# Fitting a nanobody to a HeH/LEM domain-containing protein

How does a binder grip a surface where nonpolar side chains lie among charged ones? Covering a nonpolar patch is favorable, but stripping water from a nearby charge is costly unless that charge finds a partner. The target here, a HeH/LEM domain-containing protein from an unclassified Hydrogenophaga, poses this problem to a 112-residue nanobody.

Target sequence: MNRLIPLVAVLITRDAMTILPRDLPEHELPIAQAVFGEDNVEVKGPVDGETVKLDVTQEADRLAGKYGADALEKAYGTNFKGAITKACGSLGELAPDDGDETPSKPLAEMTKAELVAHAEAEGIAIDPDASKAKILEAIRAAA

Starting nanobody: EVQLVESGGGLVQAGGSLRLSCVASGITVEDARLAWYRQPPGNERDWVATIFGGFTIYADSVKGRFTVSRDNAKNTLYLQMNSLEPEDTATYYCWDYRNKIWGQGTLVTVSS

Predicted starting complex, target first:
Amino acid sequence: MNRLIPLVAVLITRDAMTILPRDLPEHELPIAQAVFGEDNVEVKGPVDGETVKLDVTQEADRLAGKYGADALEKAYGTNFKGAITKACGSLGELAPDDGDETPSKPLAEMTKAELVAHAEAEGIAIDPDASKAKILEAIRAAA
Amino acid sequence: EVQLVESGGGLVQAGGSLRLSCVASGITVEDARLAWYRQPPGNERDWVATIFGGFTIYADSVKGRFTVSRDNAKNTLYLQMNSLEPEDTATYYCWDYRNKIWGQGTLVTVSS
């Protein structure tokens, strides 16, 4: 399950001489604050119109690999997997699957996976192993 | 229909306090990603704070002075503003990120 998670711009102070600008997924911010110290993470604000596509089922594992499970527990509590999943659901919209992009997109601009999904939704018989060009031709012929 | 209605603005002296309200309908405040923004006279709208998933994040300019809270029974978001300064003078707006809806705004004027 993929979600589009908004980004927040921060400045992370590593020491007096090192300030790192970062755009973090918003749910990651409490973890970064737990690791670096709240006074060392200056929040500049949301990054308008910018999102990252994340697999919510793997997000706790990704963050545990990045920060360590202790940091996740400090920020999100003992059930941090559940809490992170809830935060992602509050933050972001479901991302389309590879073949679930907007219907207004021209057929010529679609990926092969998108064309296959389009054909299935329209009830058009196609060979999913055929080239993109062949699938596109079949969809257009059925119209 | 999603609606956000701000209230509680007014004139206050520097160093004073004020609490703003944002009453929501059509969404559940407890589950929503919501923000406070402010627009100083003649300037662009500035981010103040965002609440999501049990967490609140603040702009550095207000951190330690402003507090966001919820009253889930009243479906209302609050902004408690303490130690107000003249640069806090602005129209304050509630924002729902998911539905992309602003409230009408409430004016806060901080006199020196």

Every structure below, like every gain, loss or tie in binding, is a computational estimate rather than a measurement. Residues are numbered sequentially along each chain, not by an antibody scheme. Each round mutates the template, meaning the best design so far, and CDR1 to CDR3 are the nanobody's variable loops.

## 1. I57D and Y97T

The starting nanobody has no reliably modelled position on the target, so its I57 in CDR2 and Y97 in CDR3 have no known partners. Assume I57D and Y97T are introduced. Is binding predicted to drop?

Yes, it is predicted to drop. The variant has no dependable placement either, so the added charge and the lost ring cannot be judged from contacts.

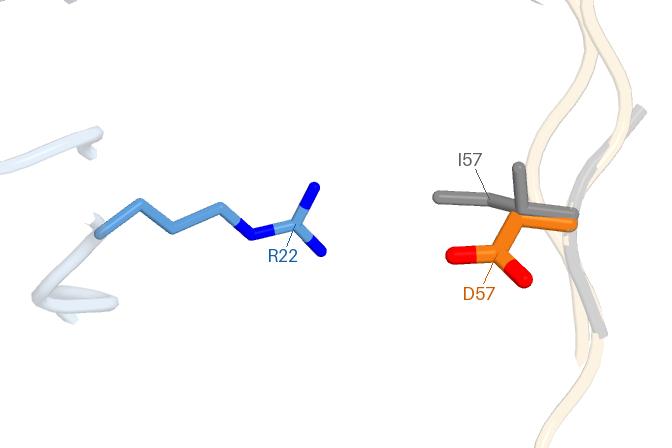
I57D near target R22, with the old binder laid onto the new pose, the old side chain in gray, the new one in orange and target residues in blue. Each close-up shows one of several predicted models, with close polar atoms joined by dashes; some don't hold up in repeat predictions, and the text doesn't count them.

## 2. I57L

I57L keeps this CDR2 side chain nonpolar and only moves its branch point. Does it strengthen predicted binding?

No, predicted binding gets weaker. The complex remains uncertain and offers no explanation.

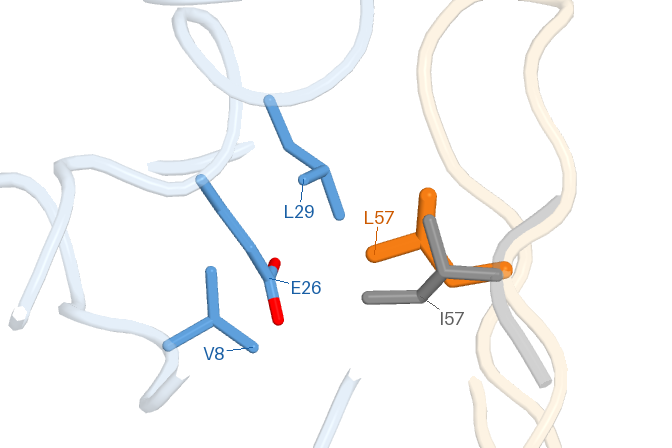
I57L with target V8, E26 and L29.

## 3. F52I and G53Y

In CDR2, F52I removes an aromatic ring while G53Y adds one next door. Is this variant predicted to bind better than the template, worse, or the same?

Worse. No trustworthy pose emerges, and either mutation could be responsible.

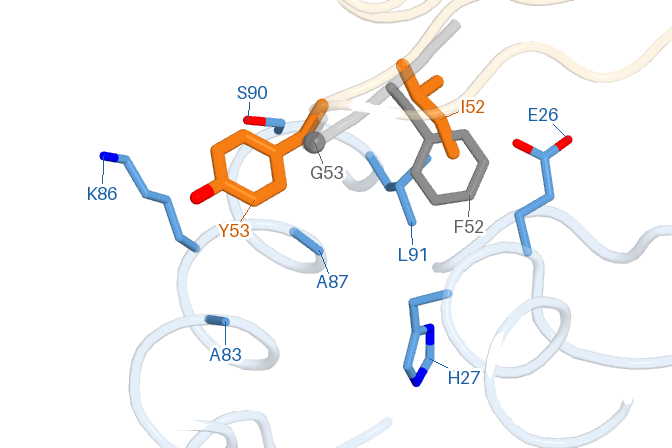
F52I and G53Y with target E26, H27, A83, K86, A87, S90 and L91.

## 4. F52L and Y58W

F52L swaps a ring for leucine, and Y58W enlarges another CDR2 aromatic. Does the pair make the modelled binder stickier?

No, it is predicted to be less sticky. There are still no reliable contacts to say why.

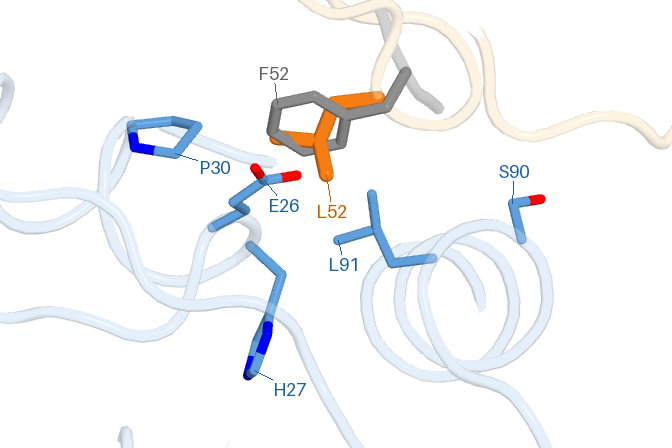
F52L with target E26, H27, P30, S90 and L91.

## 5. A32N and F52I

Suppose A32N puts a polar amide in CDR1 while F52I changes CDR2. Is binding predicted to fall?

Yes, it is, and the pose stays unresolved. All three variants lacking binder F52 have now fared worse, which hints that its ring matters, although each carries a second mutation.

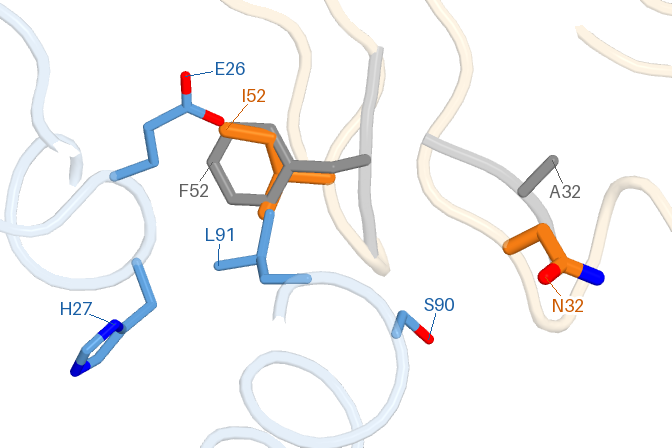
F52I and A32N with target E26, H27, S90 and L91.

## 6. T50I and R98E

T50I removes a hydroxyl from CDR2, and R98E reverses a charge in CDR3. Do they strengthen predicted binding?

No, it stays about the same, and the template is kept. Without a credible complex, two harmless mutations cannot be told from two that cancel.

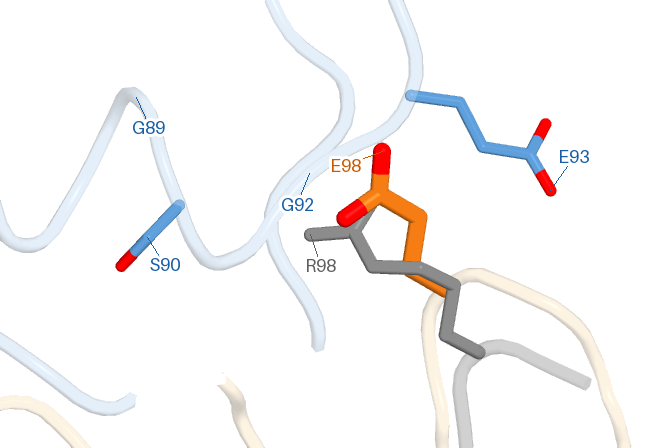
R98E with target G89, S90, G92 and E93.

## 7. R33V and Y58N

R33V takes a positive charge out of CDR1, and Y58N replaces a CDR2 ring with a small amide. Is the expected binding better, worse or unchanged?

Worse. The nanobody again cannot be placed with any certainty, so the cause is open.

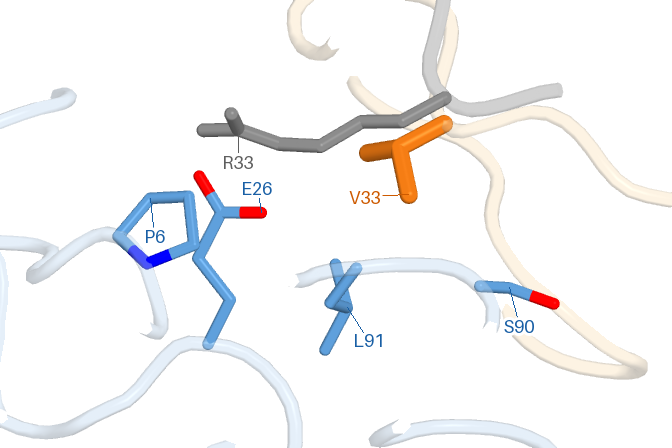
R33V with target P6, E26, S90 and L91.

## 8. F52V and Y58F

F52V shrinks one CDR2 side chain, and Y58F strips the hydroxyl from another. Is the binder predicted to be stickier?

No, less sticky, and still without a clear pose. Because Y58F is chemically mild, suspicion again falls on the loss of binder F52, though this pair cannot prove it.

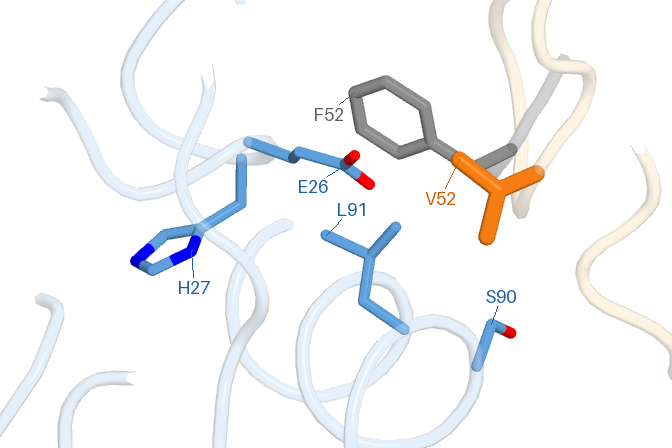
F52V with target E26, H27, S90 and L91.

## 9. G53F

The template is still the starting sequence, whose G53 in CDR2 has no side chain. Assume G53F is introduced alone. Is binding predicted to drop?

No, it is predicted to rise, and G53F is carried forward. The nanobody now takes a well-defined pose, with F53 lying against target Y76, A83, K86 and A87. The ring probably supplies nonpolar surface to cover the alanines and the hydrocarbon part of the lysine. The similar G53Y in round 3 brings no such gain, but it adds a hydroxyl and comes with F52I.

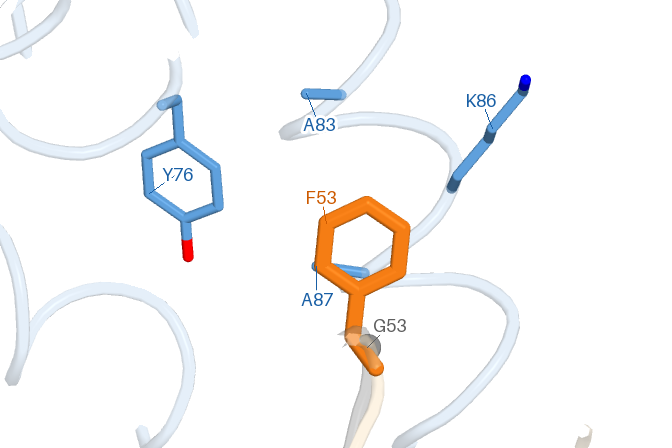
G53F with target Y76, A83, K86 and A87.

## 10. R33V

In the new template, R33 of CDR1 rests against target P6 and L91 and forms a salt bridge with target E26. Does R33V strengthen the computed binding?

No, predicted binding gets far weaker, and the defined pose is lost. Valine cannot pair with a carboxylate, so a likely reason is that this template relies on R33 to compensate the charge of target E26.

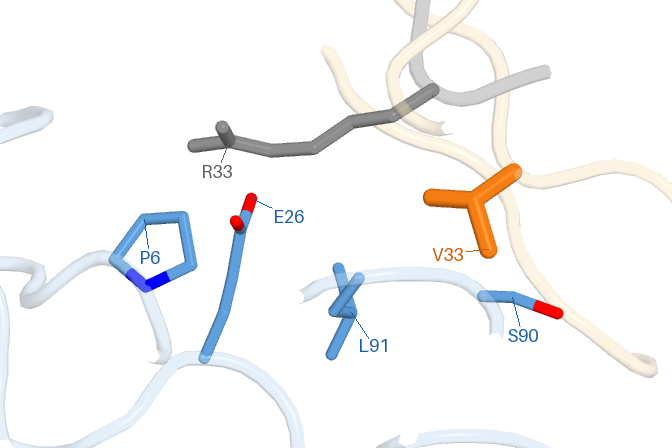
R33V with target P6, E26, S90 and L91.

## 11. I57N and R98S

Binder I57 sits against target L29, while R98 in CDR3 only grazes target G89, S90 and E93. Is the I57N and R98S variant predicted to bind better, worse or the same?

About the same, so neither mutation is kept. N57 still meets L29 and adds a hydrogen bond to target Q33, S98 just brushes S90, and binder Y97 settles against target P46. The new hydrogen bond may only repay the cost of taking an amide out of water.

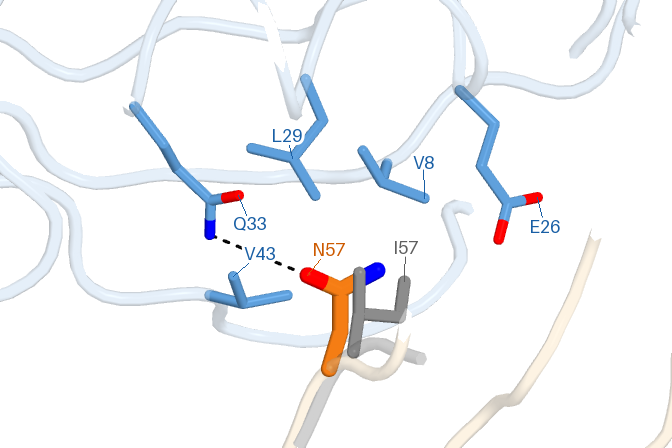
I57N with target V8, E26, L29, Q33 and V43.

## 12. I57L and Y97R

Binder I57 contacts target L29, and Y97 in CDR3 hardly reaches target P46. Do I57L and Y97R make the modelled binder stickier?

Yes, it is predicted to be stickier, and both join the template. L57 keeps the L29 contact and R97 lies against target P6, although binder R98 now comes close to the like charge of target R3. Since I57L alone loses in round 2, Y97R is the tempting explanation, but that round uses a different template and the credit remains uncertain.

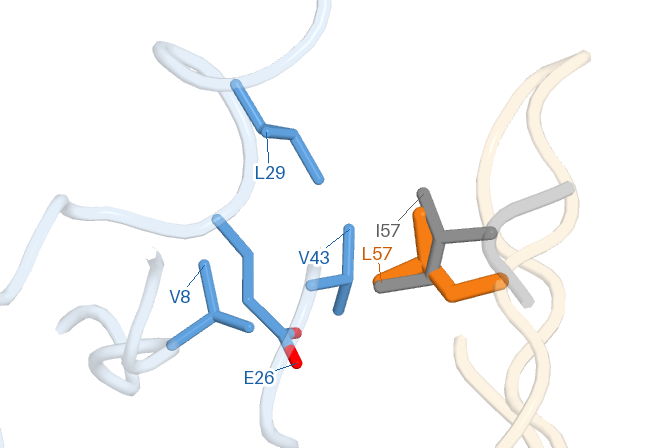
I57L with target V8, E26, L29 and V43.

## 13. E30K and F55H

Binder E30 in CDR1 has no lasting contact with the target, whereas F55 in CDR2 leans on target P30 and Y76. Assume E30K and F55H are made. Is binding predicted to drop?

Yes, and sharply, with no reliable pose remaining. The charge reversal could disturb the electrostatics, or the more polar histidine could pack less well in this loop. The round does not separate the two.

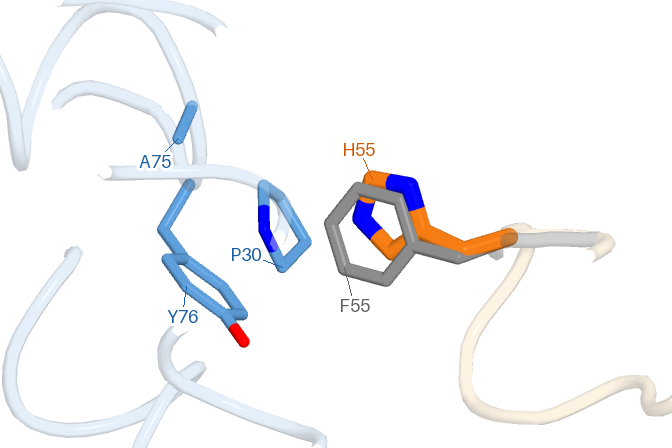
F55H with target P30, A75 and Y76, the variant laid onto the earlier design's pose.

## 14. G54P and F55H

Binder G54 makes no consistent target contact, and its CDR2 neighbor F55 touches target P30 and Y76. Do G54P and F55H strengthen predicted binding?

Yes, greatly, and both are carried forward. P54 presses against target Y76, while H55 contacts P30, A75 and Y76 and hydrogen-bonds to the A75 backbone. Nearby contacts shift as well: binder F52 gains target A87, binder L57 gains target E26 and P30, and binder F53 gives up Y76 and A87.

Proline restricts a backbone that glycine leaves flexible, so it may hold the histidine where its hydrogen bond can form. That would fit the opposite result for F55H in round 13, but so would a penalty from E30K.

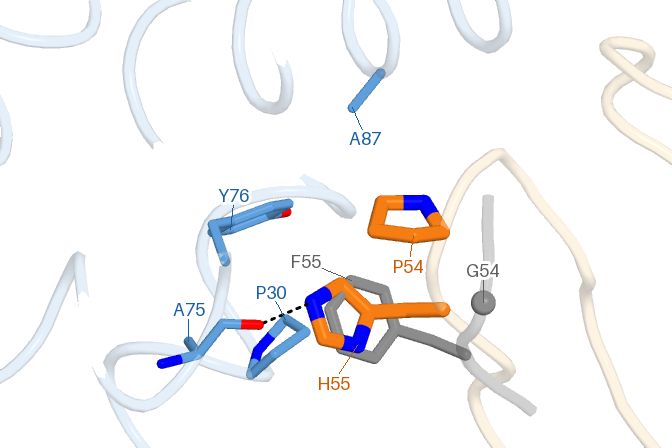
F55H and G54P with target P30, A75, Y76 and A87.

## 15. T50G and F53Y

In CDR2, T50 lightly touches target E26, and F53 now rests on target K86. With T50G and F53Y, is predicted binding better, worse or the same?

Far worse, and the pose becomes uncertain. Glycine may loosen the base of the loop, or the added hydroxyl may be poorly accommodated. Both variants with Y53 lose, but neither tests it alone.

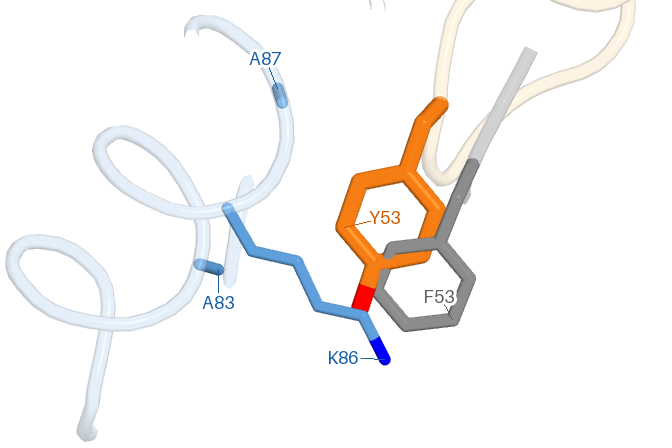
F53Y with target A83, K86 and A87.

## 16. F52I

Binder F52 nestles among target E26, H27, A87 and L91. Does F52I alone make the binder stickier in the model?

No, it is predicted to be far less sticky. I52 touches the same residues, but its surroundings rearrange. Binder D31 loses a backbone hydrogen bond to target S90, and binder R33 loses its salt bridge to target E26 while gaining contact with S90. Binder R97 takes over E26 and R98 moves away from target R3, yet these changes do not compensate.

The flat ring probably fills this site in a way that a smaller, branched side chain cannot, in line with the earlier losses involving isoleucine, leucine and valine. Having the same neighbors does not guarantee the same fit.

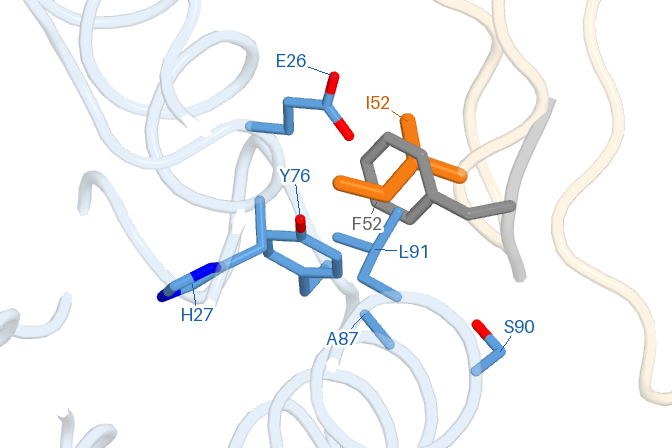
F52I with target E26, H27, Y76, A87, S90 and L91.

## 17. V29I and R33V

In CDR1, V29 has no persistent target contact, while R33 pairs with target E26 and touches L91. Assume V29I and R33V are introduced. Is binding predicted to drop?

No, it is predicted to rise, and both enter the template. I29 still has no stable partner, V33 fits against target S90 and L91, and binder R97 leaves target P6 and forms the salt bridge with E26. In the framework, D60 gains a backbone-to-backbone hydrogen bond with target V43, and K63 bonds to the backbone of target E38. The hydrogen bond from binder D31 to S90 and the contact of binder F52 with E26 are lost.

The contrast with round 10 probably lies at binder position 97. There it is tyrosine, whereas here an arginine can look after E26, leaving position 33 free for nonpolar packing. V29I and the intervening CDR2 mutations may also contribute.

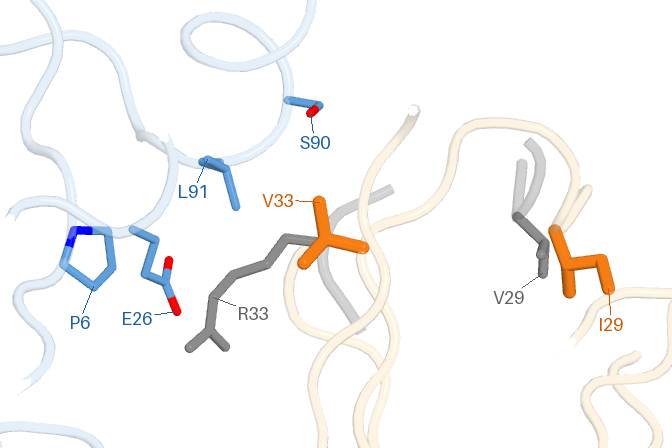
R33V and V29I with target P6, E26, S90 and L91.

## 18. T50Y and P54V

Binder T50 skims target E26, and P54 lies against target Y76. Do the CDR2 mutations T50Y and P54V strengthen predicted binding?

No, it gets far weaker, and the nanobody can no longer be placed reliably. Tyrosine may crowd the region around E26, or valine may give up a loop shape that proline holds. Neither mutation is kept.

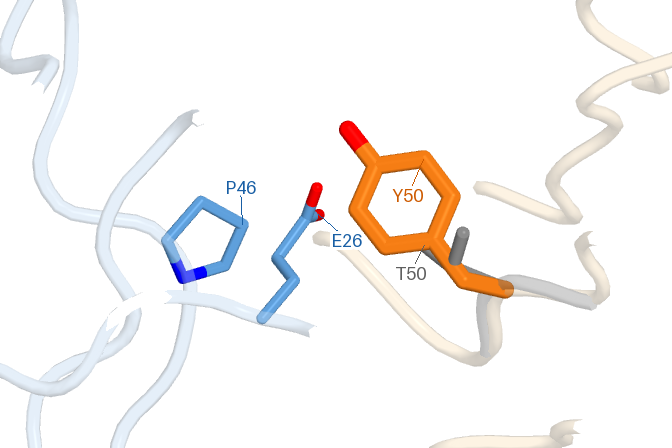
T50Y with target E26 and P46, the variant laid onto the earlier design's pose.

## What the target wants

The best design overall comes from round 17. It carries V29I, R33V, G53F, G54P, F55H, I57L and Y97R, has a well-defined modelled interface, and is predicted to bind far better than the start.

Final nanobody: EVQLVESGGGLVQAGGSLRLSCVASGITIEDAVLAWYRQPPGNERDWVATIFFPHTLYADSVKGRFTVSRDNAKNTLYLQMNSLEPEDTATYYCWDRRNKIWGQGTLVTVSS

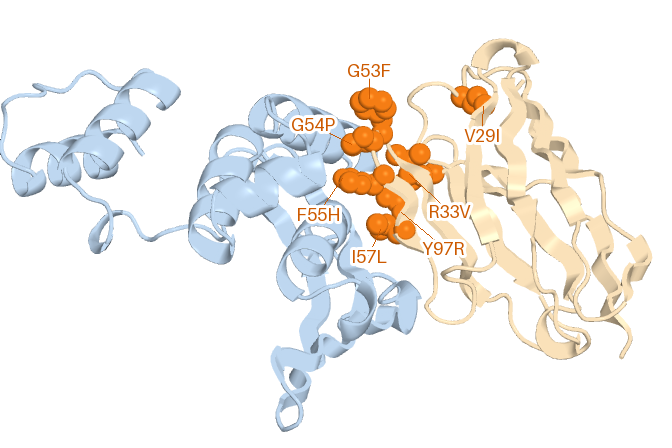
The whole final complex, with the target in pale blue, the binder in pale orange and side chains that differ from the start as orange spheres.

The predictions favor a CDR2 that lays rings and nonpolar side chains across the target's helices. Single mutations give the clearest support to phenylalanine at binder position 52, against target H27, A87 and L91, and at 53, against K86. Proline at 54 and histidine at 55 are favored as a pair, covering target Y76 and P30 and bonding to the A75 backbone. Leucine at 57 extends the patch over target E26, L29 and P30.

They also favor a positive partner for target E26. With binder R97 in that role, and bonded to the backbone of target L91, a small nonpolar valine suits position 33. Around this core, binder D31 and K100 form salt bridges with target K86 and E93, respectively. The framework contributes too, though no round tests it: W47 covers target V43, G45 and P46, K63 bonds to the backbone of target E38 and V41, and D60 bonds to V43 despite the like charge of nearby target E42.

The predictions argue against aliphatic replacements for binder F52, and against removing R33 when no other positive side chain can reach target E26. More tentatively, because these mutations come only in pairs, they disfavor glycine or tyrosine at binder position 50, tyrosine at 53, valine at 54, lysine at 30 and replacements for Y58.